# Designing a minibinder against UPF0122 protein JBW_02127

The target is UPF0122 protein JBW_02127, from Sporomusaceae.

Target sequence: MRIILLFDFYGALLTKKQQLAIEMHHLNDLSLAEIADELGVTRQAVHDILKRAEQVLTEYEEKLKFVEKHQREQQAIQHIYELMHELPKEVQQVPTLRLALQELNCLLDYSKEV

Starting binder sequence: SRRRRRIRNMLRNLAEAEAEADRSTEEEEQDIKGYFRASTRPYEGEEDPEIRRLRAEAAEAIEEGVPYREFLRLATRFLRALLAQ

In silico complex, binder last:
């Protein structure tokens, strides 16, 4: 899950070979042996490619914090959404509040990233 | 799509960097510029000439030493145009 999220934000920073290795292993569940066959390299080379790719993703996150900021924003949006759902039902039915609840729900990533 | 999501993420993050530009360090600014250049490389060959022009303007702003906030403005304009496609 965390490597996939890092890949969503920073994948363009990887070489093509690194991108393919991350996709095959983390998104498509291929084994190192299967990836090695696909890329025409040894299993050890696949391991090294993946390790380096994950280091690059992590190093950029340490500099830019895009994932951390995204996660904090999601937590704040979720909290606001929960607070608004604690209001009396009559208040929640006010049209402008219903629209605000819809907008908050659309901003939450849980259905897009699960 | 993953392409559109990546463009949206870039736009959000650069727009937020613009809002925080008063507190940025030179190191953070260079990291953001490097990120923009690397992340937008796949769009160098965009067929739409306006999209190519907008990217070129933002990329040249990095080399010409344009103020960081102005670079961010150009970069987000490019990303908005790319997303609207």
């Amino acid at each position: 899950m965390r490597i996939i999220l890092l890949f969503d934000f920073y994948g363009a920073l990887l070489t093509k070979k690194q991108q393919l290795a991350i996709e095959m292993h983390h998104l498509n569940d291929l084994s190192l042996a299967e990836i090695a066959d696909e890329l025409g390299v040894t299993r050890q080379a696949v391991h090294d490619i993946l390790k380096r790719a994950e280091q690059v993703l992590t190093e950029y996150e340490e500099k830019l914090k895009f994932v951390e900021k995204h996660q904090r924003e999601q937590q704040a949006i979720q909290h606001i959404y929960e607070l608004m759902h604690e209001l009396p039902k009559e208040v929640q039915q006010v049209p402008t509040l219903r629209l605000a609840l819809q907008e908050l729900n659309c901003l939450l990533d849980y259905s897009k990233e699960v | 799509s993953r392409r559109r999501r990546r463009i949206r993420n870039m736009l959000r993050n650069l727009a937020e960097a613009e809002a925080e530009a008063d507190r940025s360090t030179e190191e953070e600014e260079q990291d953001i510029k490097g990120y923009f250049r690397a992340s937008t490389r796949p769009y160098e060959g965009e067929e739409d000439p306006e999209i190519r022009r907008l990217r070129a303007e933002a990329a040249e702003a990095i080399e010409e030493g344009v103020p960081y906030r102005e670079f961010l403005r150009l970069a987000t304009r490019f990303l908005r145009a790319l997303l609207a496609q």

All structures and binding changes described here are computational predictions, not experimental observations.

## 1. Asp31→Ala

Asp31, on the binder's second helix, rests against target Lys63. With alanine here, predicted binding is stronger, and this candidate becomes the parent sequence, the basis for further edits.

The binder shifts, and Ala31 meets target Tyr60, Lys63 and Leu64. Binder Glu27 also reaches target Lys63, and binder Ala38 reaches target Ala12. Removing a carboxylate, which is costly to shield from water, probably suits this largely nonpolar patch.

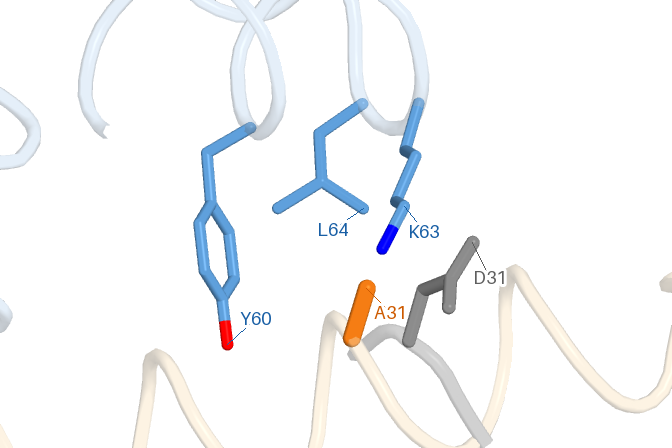
Asp31→Ala beside target Tyr60, Lys63 and Leu64, with the old side chain gray, the new one orange and target residues blue. Each close-up shows one of several predicted models, with close polar atoms joined by dashes; the description keeps to bonds found in a majority of the models.

## 2. Glu27→Gln, Ile32→Tyr, Ala38→Leu

In the parent sequence, Glu27 touches target Lys63, Ile32 target Leu64, and Ala38 target Ala12 and Leu13. The combination is computed to be highly unfavorable and is dropped.

No reliable binding arrangement emerges. The larger side chains may crowd the interface, but no single edit can be blamed.

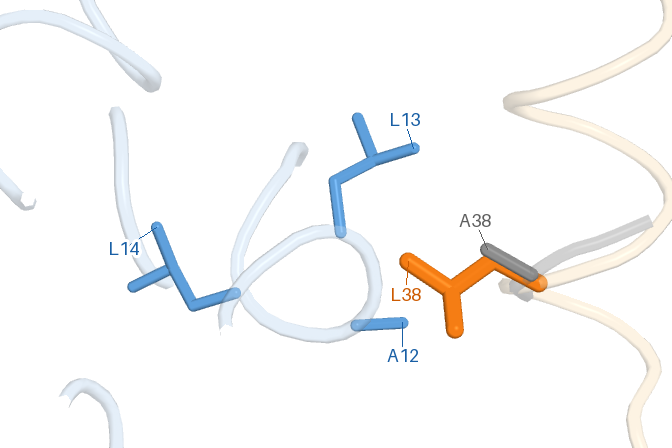
Ala38→Leu, superimposed on the parent's pose, near target Ala12, Leu13 and Leu14.

## 3. Glu28→Gln, Ile32→Leu

Binder Glu28 only grazes target Lys63 and Leu64, while binder Ile32 leans on that leucine. Predicted affinity increases greatly, and both edits are kept.

Gln28 hydrogen-bonds to the backbone of target Lys63, and Leu32 just brushes target Leu64 and Phe66. The hydrogen bond is a tempting explanation, but this candidate cannot separate the two edits.

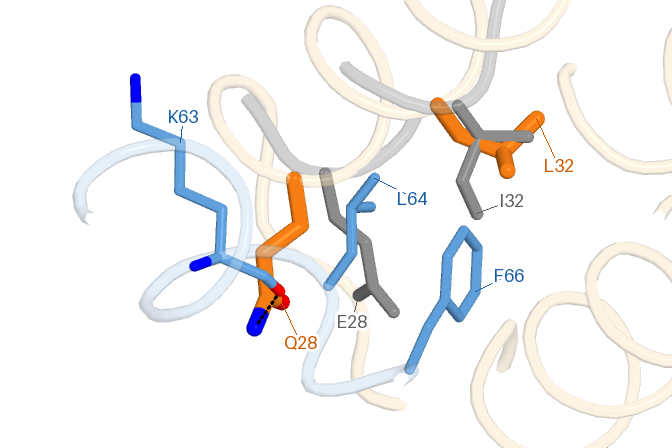
Glu28→Gln and Ile32→Leu with target Lys63, Leu64 and Phe66.

## 4. Ala31→Asp

Binder Ala31 sits among target Tyr60, Lys63 and Leu64. Restoring aspartate is strongly disfavored by the calculation, so alanine stays.

Asp31 touches only target Lys63, and binder Gln28 loses its hydrogen bond. Salt bridges from binder Arg2 and Arg5 to target Asp8 do not compensate. Despite its lysine, the patch appears to prefer a nonpolar partner.

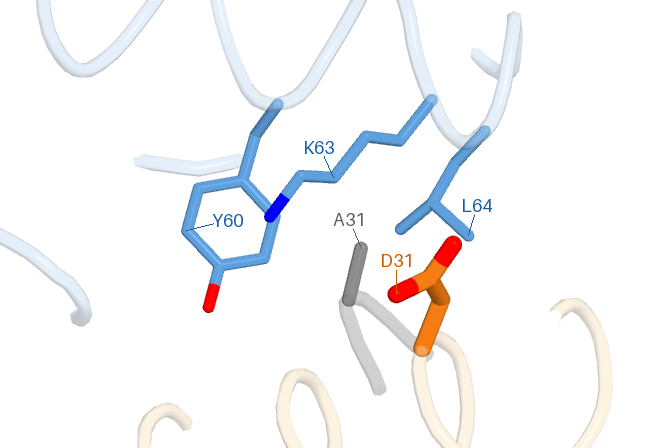
Ala31→Asp with target Tyr60, Lys63 and Leu64.

## 5. Asn9→Ile, Glu16→Leu, Tyr35→Leu

On the binder's first helix, Asn9 has no stable partner, and Glu16 touches target Lys69 near the like-charged Glu73. On the second, Tyr35 contacts target Leu64 and Phe66. Together the edits are expected to help, and they enter the parent sequence.

Ile9 lies against target Asp8 and Phe9 and makes a backbone hydrogen bond to target Tyr110. Leu16 meets target Phe66 and Lys69, and Leu35 meets target Tyr10, Leu13 and Phe66. Better nonpolar coverage and less charge repulsion may both contribute.

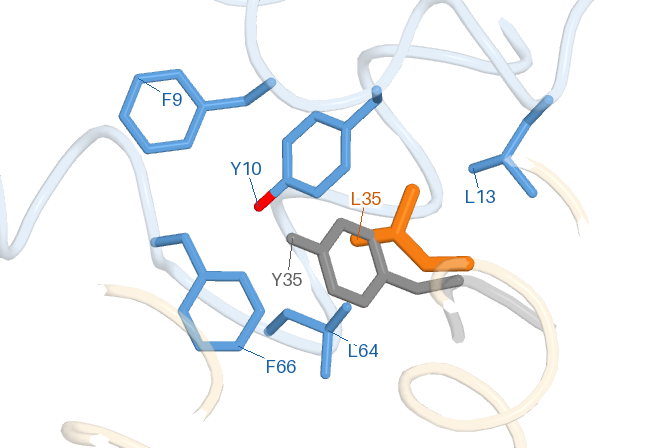
Tyr35→Leu among target Phe9, Tyr10, Leu13, Leu64 and Phe66.

## 6. Arg2→Leu, Glu27→Met, Gln28→Ile

Binder Arg2 forms a salt bridge with target Glu23. Binder Glu27 forms one with target Lys63, whose backbone hydrogen-bonds to binder Gln28. Predicted binding is weaker, and the candidate is set aside.

Leu2 finds no lasting partner, Met27 touches target Lys63 without pairing charges, and Ile28 hardly reaches the target. Polar interactions seem to be surrendered for little new packing.

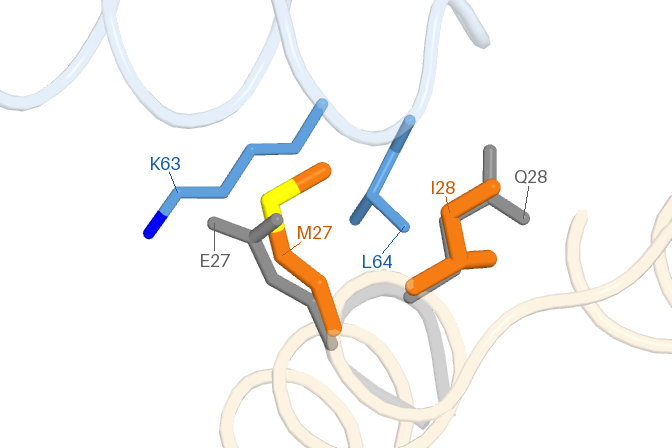
Gln28→Ile and Glu27→Met beside target Lys63 and Leu64.

## 7. Ala38→Ile

Binder Ala38 nestles against target Ala12 and Leu13. Predicted affinity decreases, so the parent sequence keeps alanine.

Ile38 has the same partners, but binder Leu35 loses target Phe66 and binder Arg5 loses target Glu113. The extra bulk probably disturbs how the binder sits.

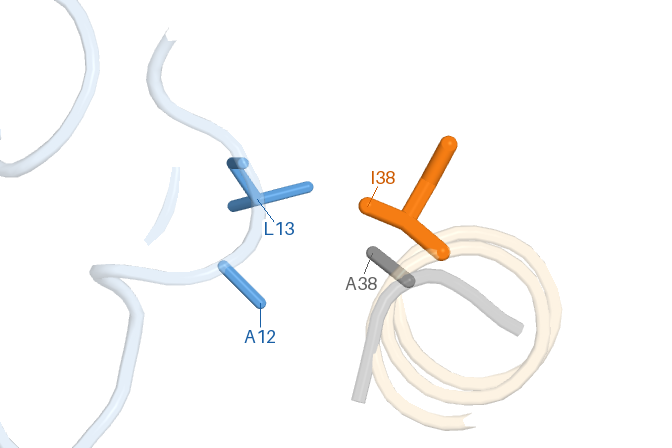
Ala38→Ile next to target Ala12 and Leu13.

## 8. Arg2→Tyr, Ile9→Leu, Arg12→Val, Asn13→Gly

Binder Arg2 and Arg12 pair with target Glu23 and Glu73, respectively. Binder Ile9 touches target Asp8 and Phe9, and binder Asn13 touches target Phe9 and Phe66. Predicted binding is about the same, and the edits are not adopted.

Tyr2 hydrogen-bonds to target Asp8, Leu9 retains similar packing, and Gly13 makes scant contact. Val12 meets target Phe9, His70 and Tyr110. New contacts may offset the lost salt bridges.

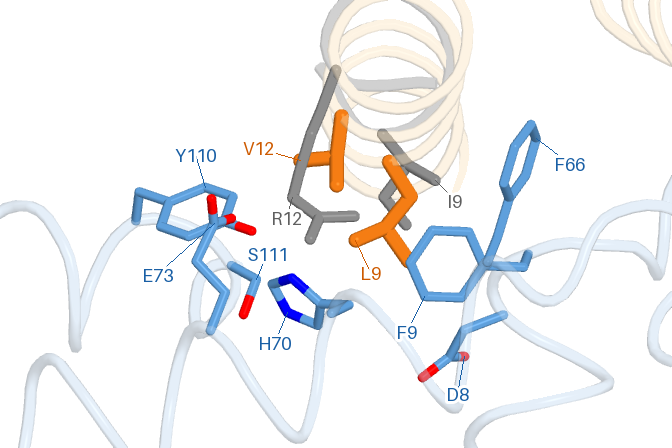
Ile9→Leu and Arg12→Val with target residues including Asp8, Phe9, His70, Glu73 and Tyr110.

## 9. Asn13→Gln, Leu35→Asn

Binder Asn13 contacts target Phe9 and Phe66, while binder Leu35 covers target Tyr10, Leu13 and Phe66. The pair is expected to hurt and is discarded.

Both new amides hydrogen-bond to the backbone of target Phe9, but Asn35 keeps only Leu13 of the leucine's target partners. The hydrogen bonds likely fail to repay the lost hydrophobic contact.

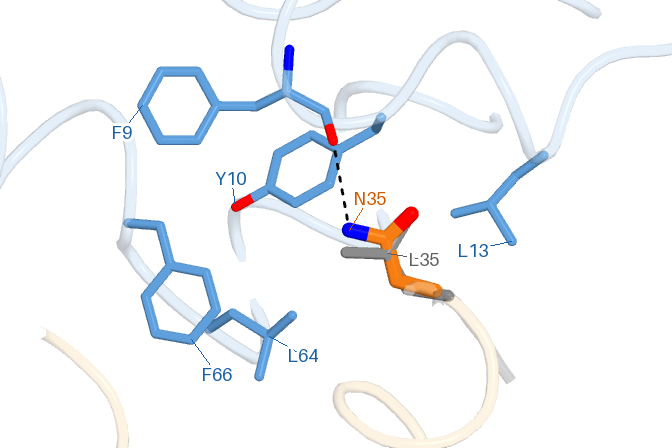
Leu35→Asn among target Phe9, Tyr10, Leu13, Leu64 and Phe66.

## 10. Glu20→Trp

Glu20, on the binder's first helix, forms a salt bridge with target Lys69. The edit is computed to be unfavorable, and glutamate remains.

Trp20 lies along target Lys69 and Arg72. This positively charged spot apparently gains more from an opposite charge than from a large ring.

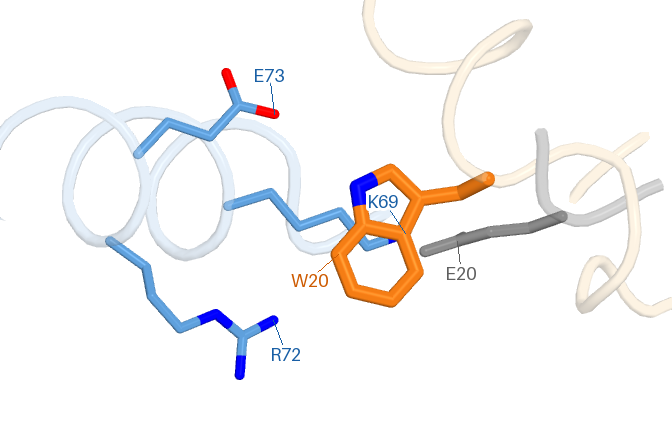
Glu20→Trp near target Lys69, Arg72 and Glu73.

## 11. Arg5→Ile, Gln28→Trp, Leu32→Met, Gly34→Trp

In the parent sequence, Arg5 engages target Asp8, Glu113 and Val114, and Gln28 bonds to the backbone of target Lys63. Leu32 touches target Phe66, and Gly34 skims target Leu13. Predicted binding is much weaker, so none of the edits is kept.

Ile5 loses the arginine's contacts, Trp28 preserves the hydrogen bond and adds target Leu64 and Phe66, Met32 keeps its partner, and Trp34 makes little contact. These contacts do not clearly explain so large a drop.

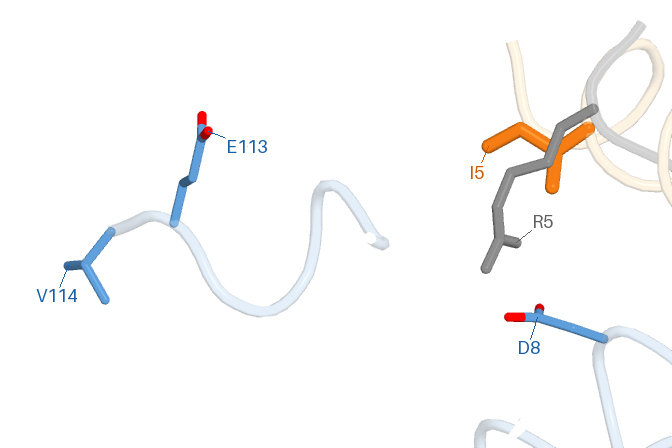
Arg5→Ile with target Asp8, Glu113 and Val114.

## 12. Asn13→Arg, Gln28→Glu, Ala31→Asp, Leu35→Tyr

Binder Asn13 and Leu35 both touch target Phe66 and nearby nonpolar residues. Binder Gln28 bonds to target Lys63, and binder Ala31 meets target Tyr60 and Leu64. Predicted affinity decreases sharply, and the parent sequence stands.

The calculation cannot place this binder reliably. Asp31 is a plausible culprit, given its predicted effect alone in candidate 4.

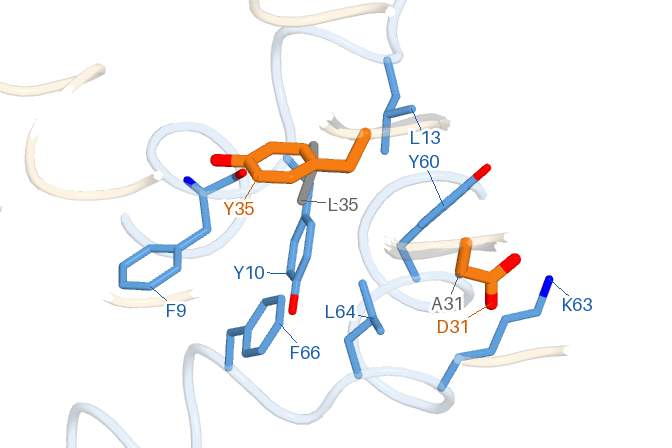
Leu35→Tyr and Ala31→Asp, superimposed on the parent's pose, with target residues including Tyr10, Leu13, Tyr60 and Leu64.

## 13. Arg5→Ala, Asn13→Ile, Glu18→Asp, Ala31→Ile

Binder Arg5 engages target Asp8, Glu113 and Val114, whereas binder Glu18 has no regular partner. Binder Asn13 faces target Phe9 and Phe66, and binder Ala31 faces target Tyr60 and Leu64. This candidate is favored by the calculation and becomes the parent sequence.

Ile13 rests on the same phenylalanines, Ile31 spans target Tyr60, Lys63 and Leu64, and binder Ala17 gains target Phe66. Neither Ala5 nor Asp18 holds a contact. The isoleucines plausibly bury more nonpolar surface, though neither is tested alone.

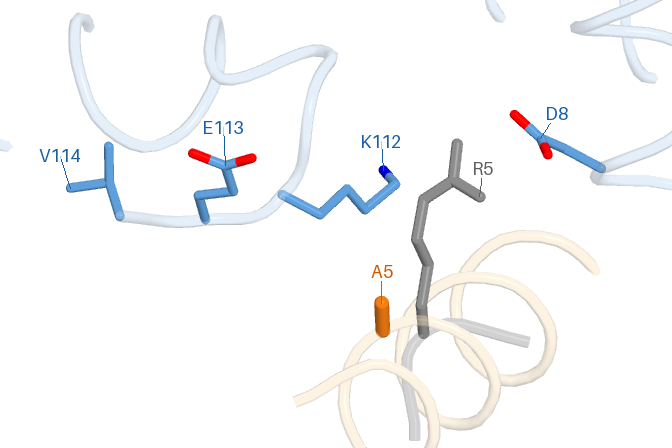
Arg5→Ala with target Asp8, Lys112, Glu113 and Val114.

## 14. Arg8→Asp

Binder Arg8 lightly brushes target Lys112. Predicted affinity is essentially unchanged, and arginine is retained.

The new aspartate makes no persistent contact, suggesting that this position is too peripheral for its charge to matter.

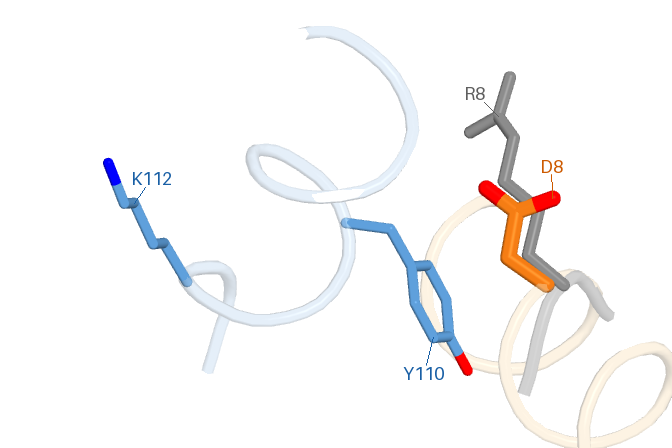
Arg8→Asp near target Tyr110 and Lys112.

## 15. Ile9→Val, Leu16→Thr, Leu35→Ala, Ala38→Ile

On the binder's first helix, Ile9 touches target Asp8 and Phe9, and Leu16 touches target Phe66 and Lys69. On the second, Leu35 meets target Tyr10 and Leu13, and Ala38 meets target Ala12. The set is expected to hurt badly and is rejected.

No dependable complex is predicted. Shrinking three hydrophobic side chains while enlarging Ala38 probably spoils the fit.

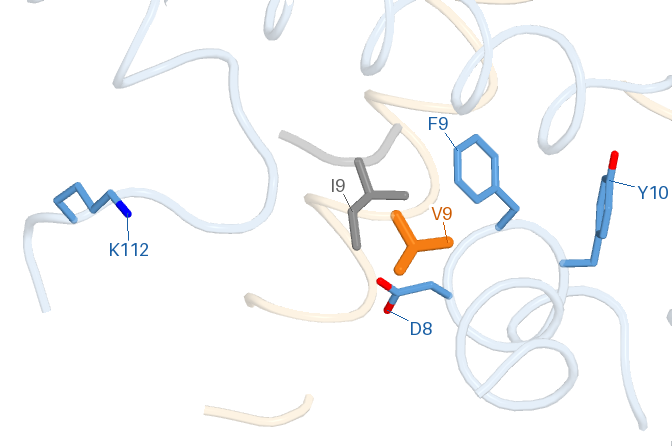
Ile9→Val with target Asp8, Phe9, Tyr10 and Lys112.

## 16. Gln28→Glu

Binder Gln28 hydrogen-bonds to the backbone of target Lys63 and touches target Leu64. The edit is computed to be roughly neutral, and glutamine stays.

Glu28 keeps the leucine contact but loses the hydrogen bond, while binder Arg6 gains a salt bridge to target Glu23. The hydrogen bond seems dispensable here, which cautions against crediting it for candidate 3.

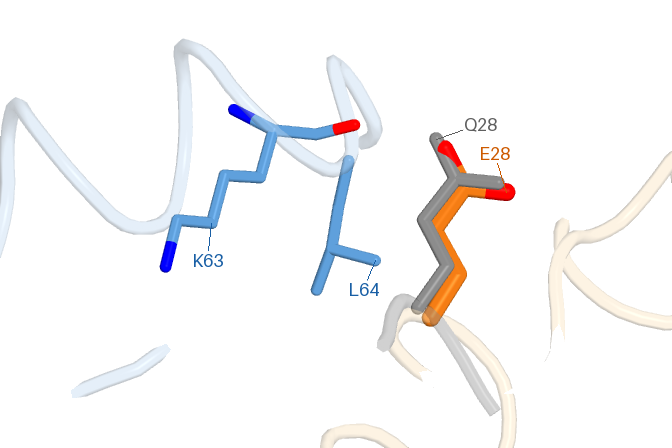
Gln28→Glu beside target Lys63 and Leu64.

## What the target wants from a binder

Candidate 13 is the best overall, with a confidently modelled interface and much stronger predicted binding than the start. It carries Arg5→Ala, Asn9→Ile, Asn13→Ile, Glu16→Leu, Glu18→Asp, Glu28→Gln, Asp31→Ile, Ile32→Leu and Tyr35→Leu.

Final sequence: SRRRARIRIMLRILALADAEADRSTEEQEQILKGLFRASTRPYEGEEDPEIRRLRAEAAEAIEEGVPYREFLRLATRFLRALLAQ

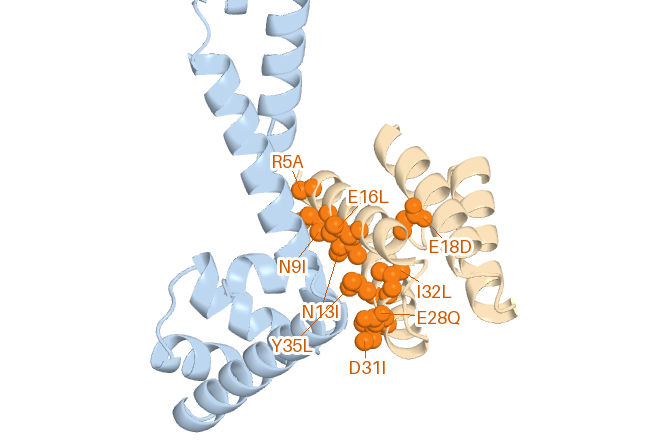
The whole final complex, with the target pale blue, the binder pale orange and side chains that differ from the start as orange spheres.

The predictions favor aliphatic side chains across both binder helices. Ile9, Ile13, Leu16 and Ala17 together cover target Phe9 and Phe66. Binder Ile31 fits against target Tyr60, Lys63 and Leu64, binder Leu35 against target Tyr10 and Leu13, and the small binder Ala38 against target Ala12. Several of these residues arrive in groups, so the clearest evidence is for a nonpolar residue at position 31 and a small one at 38.

Around this core, the favored design pairs charges: binder Arg12, Glu20 and Glu27 with target Glu73, Lys69 and Lys63, respectively, although only Glu20 is tested alone. The predictions argue against aspartate at 31, extra bulk at 38 and trading Glu20 for tryptophan, and more tentatively against a polar or very small side chain at 35.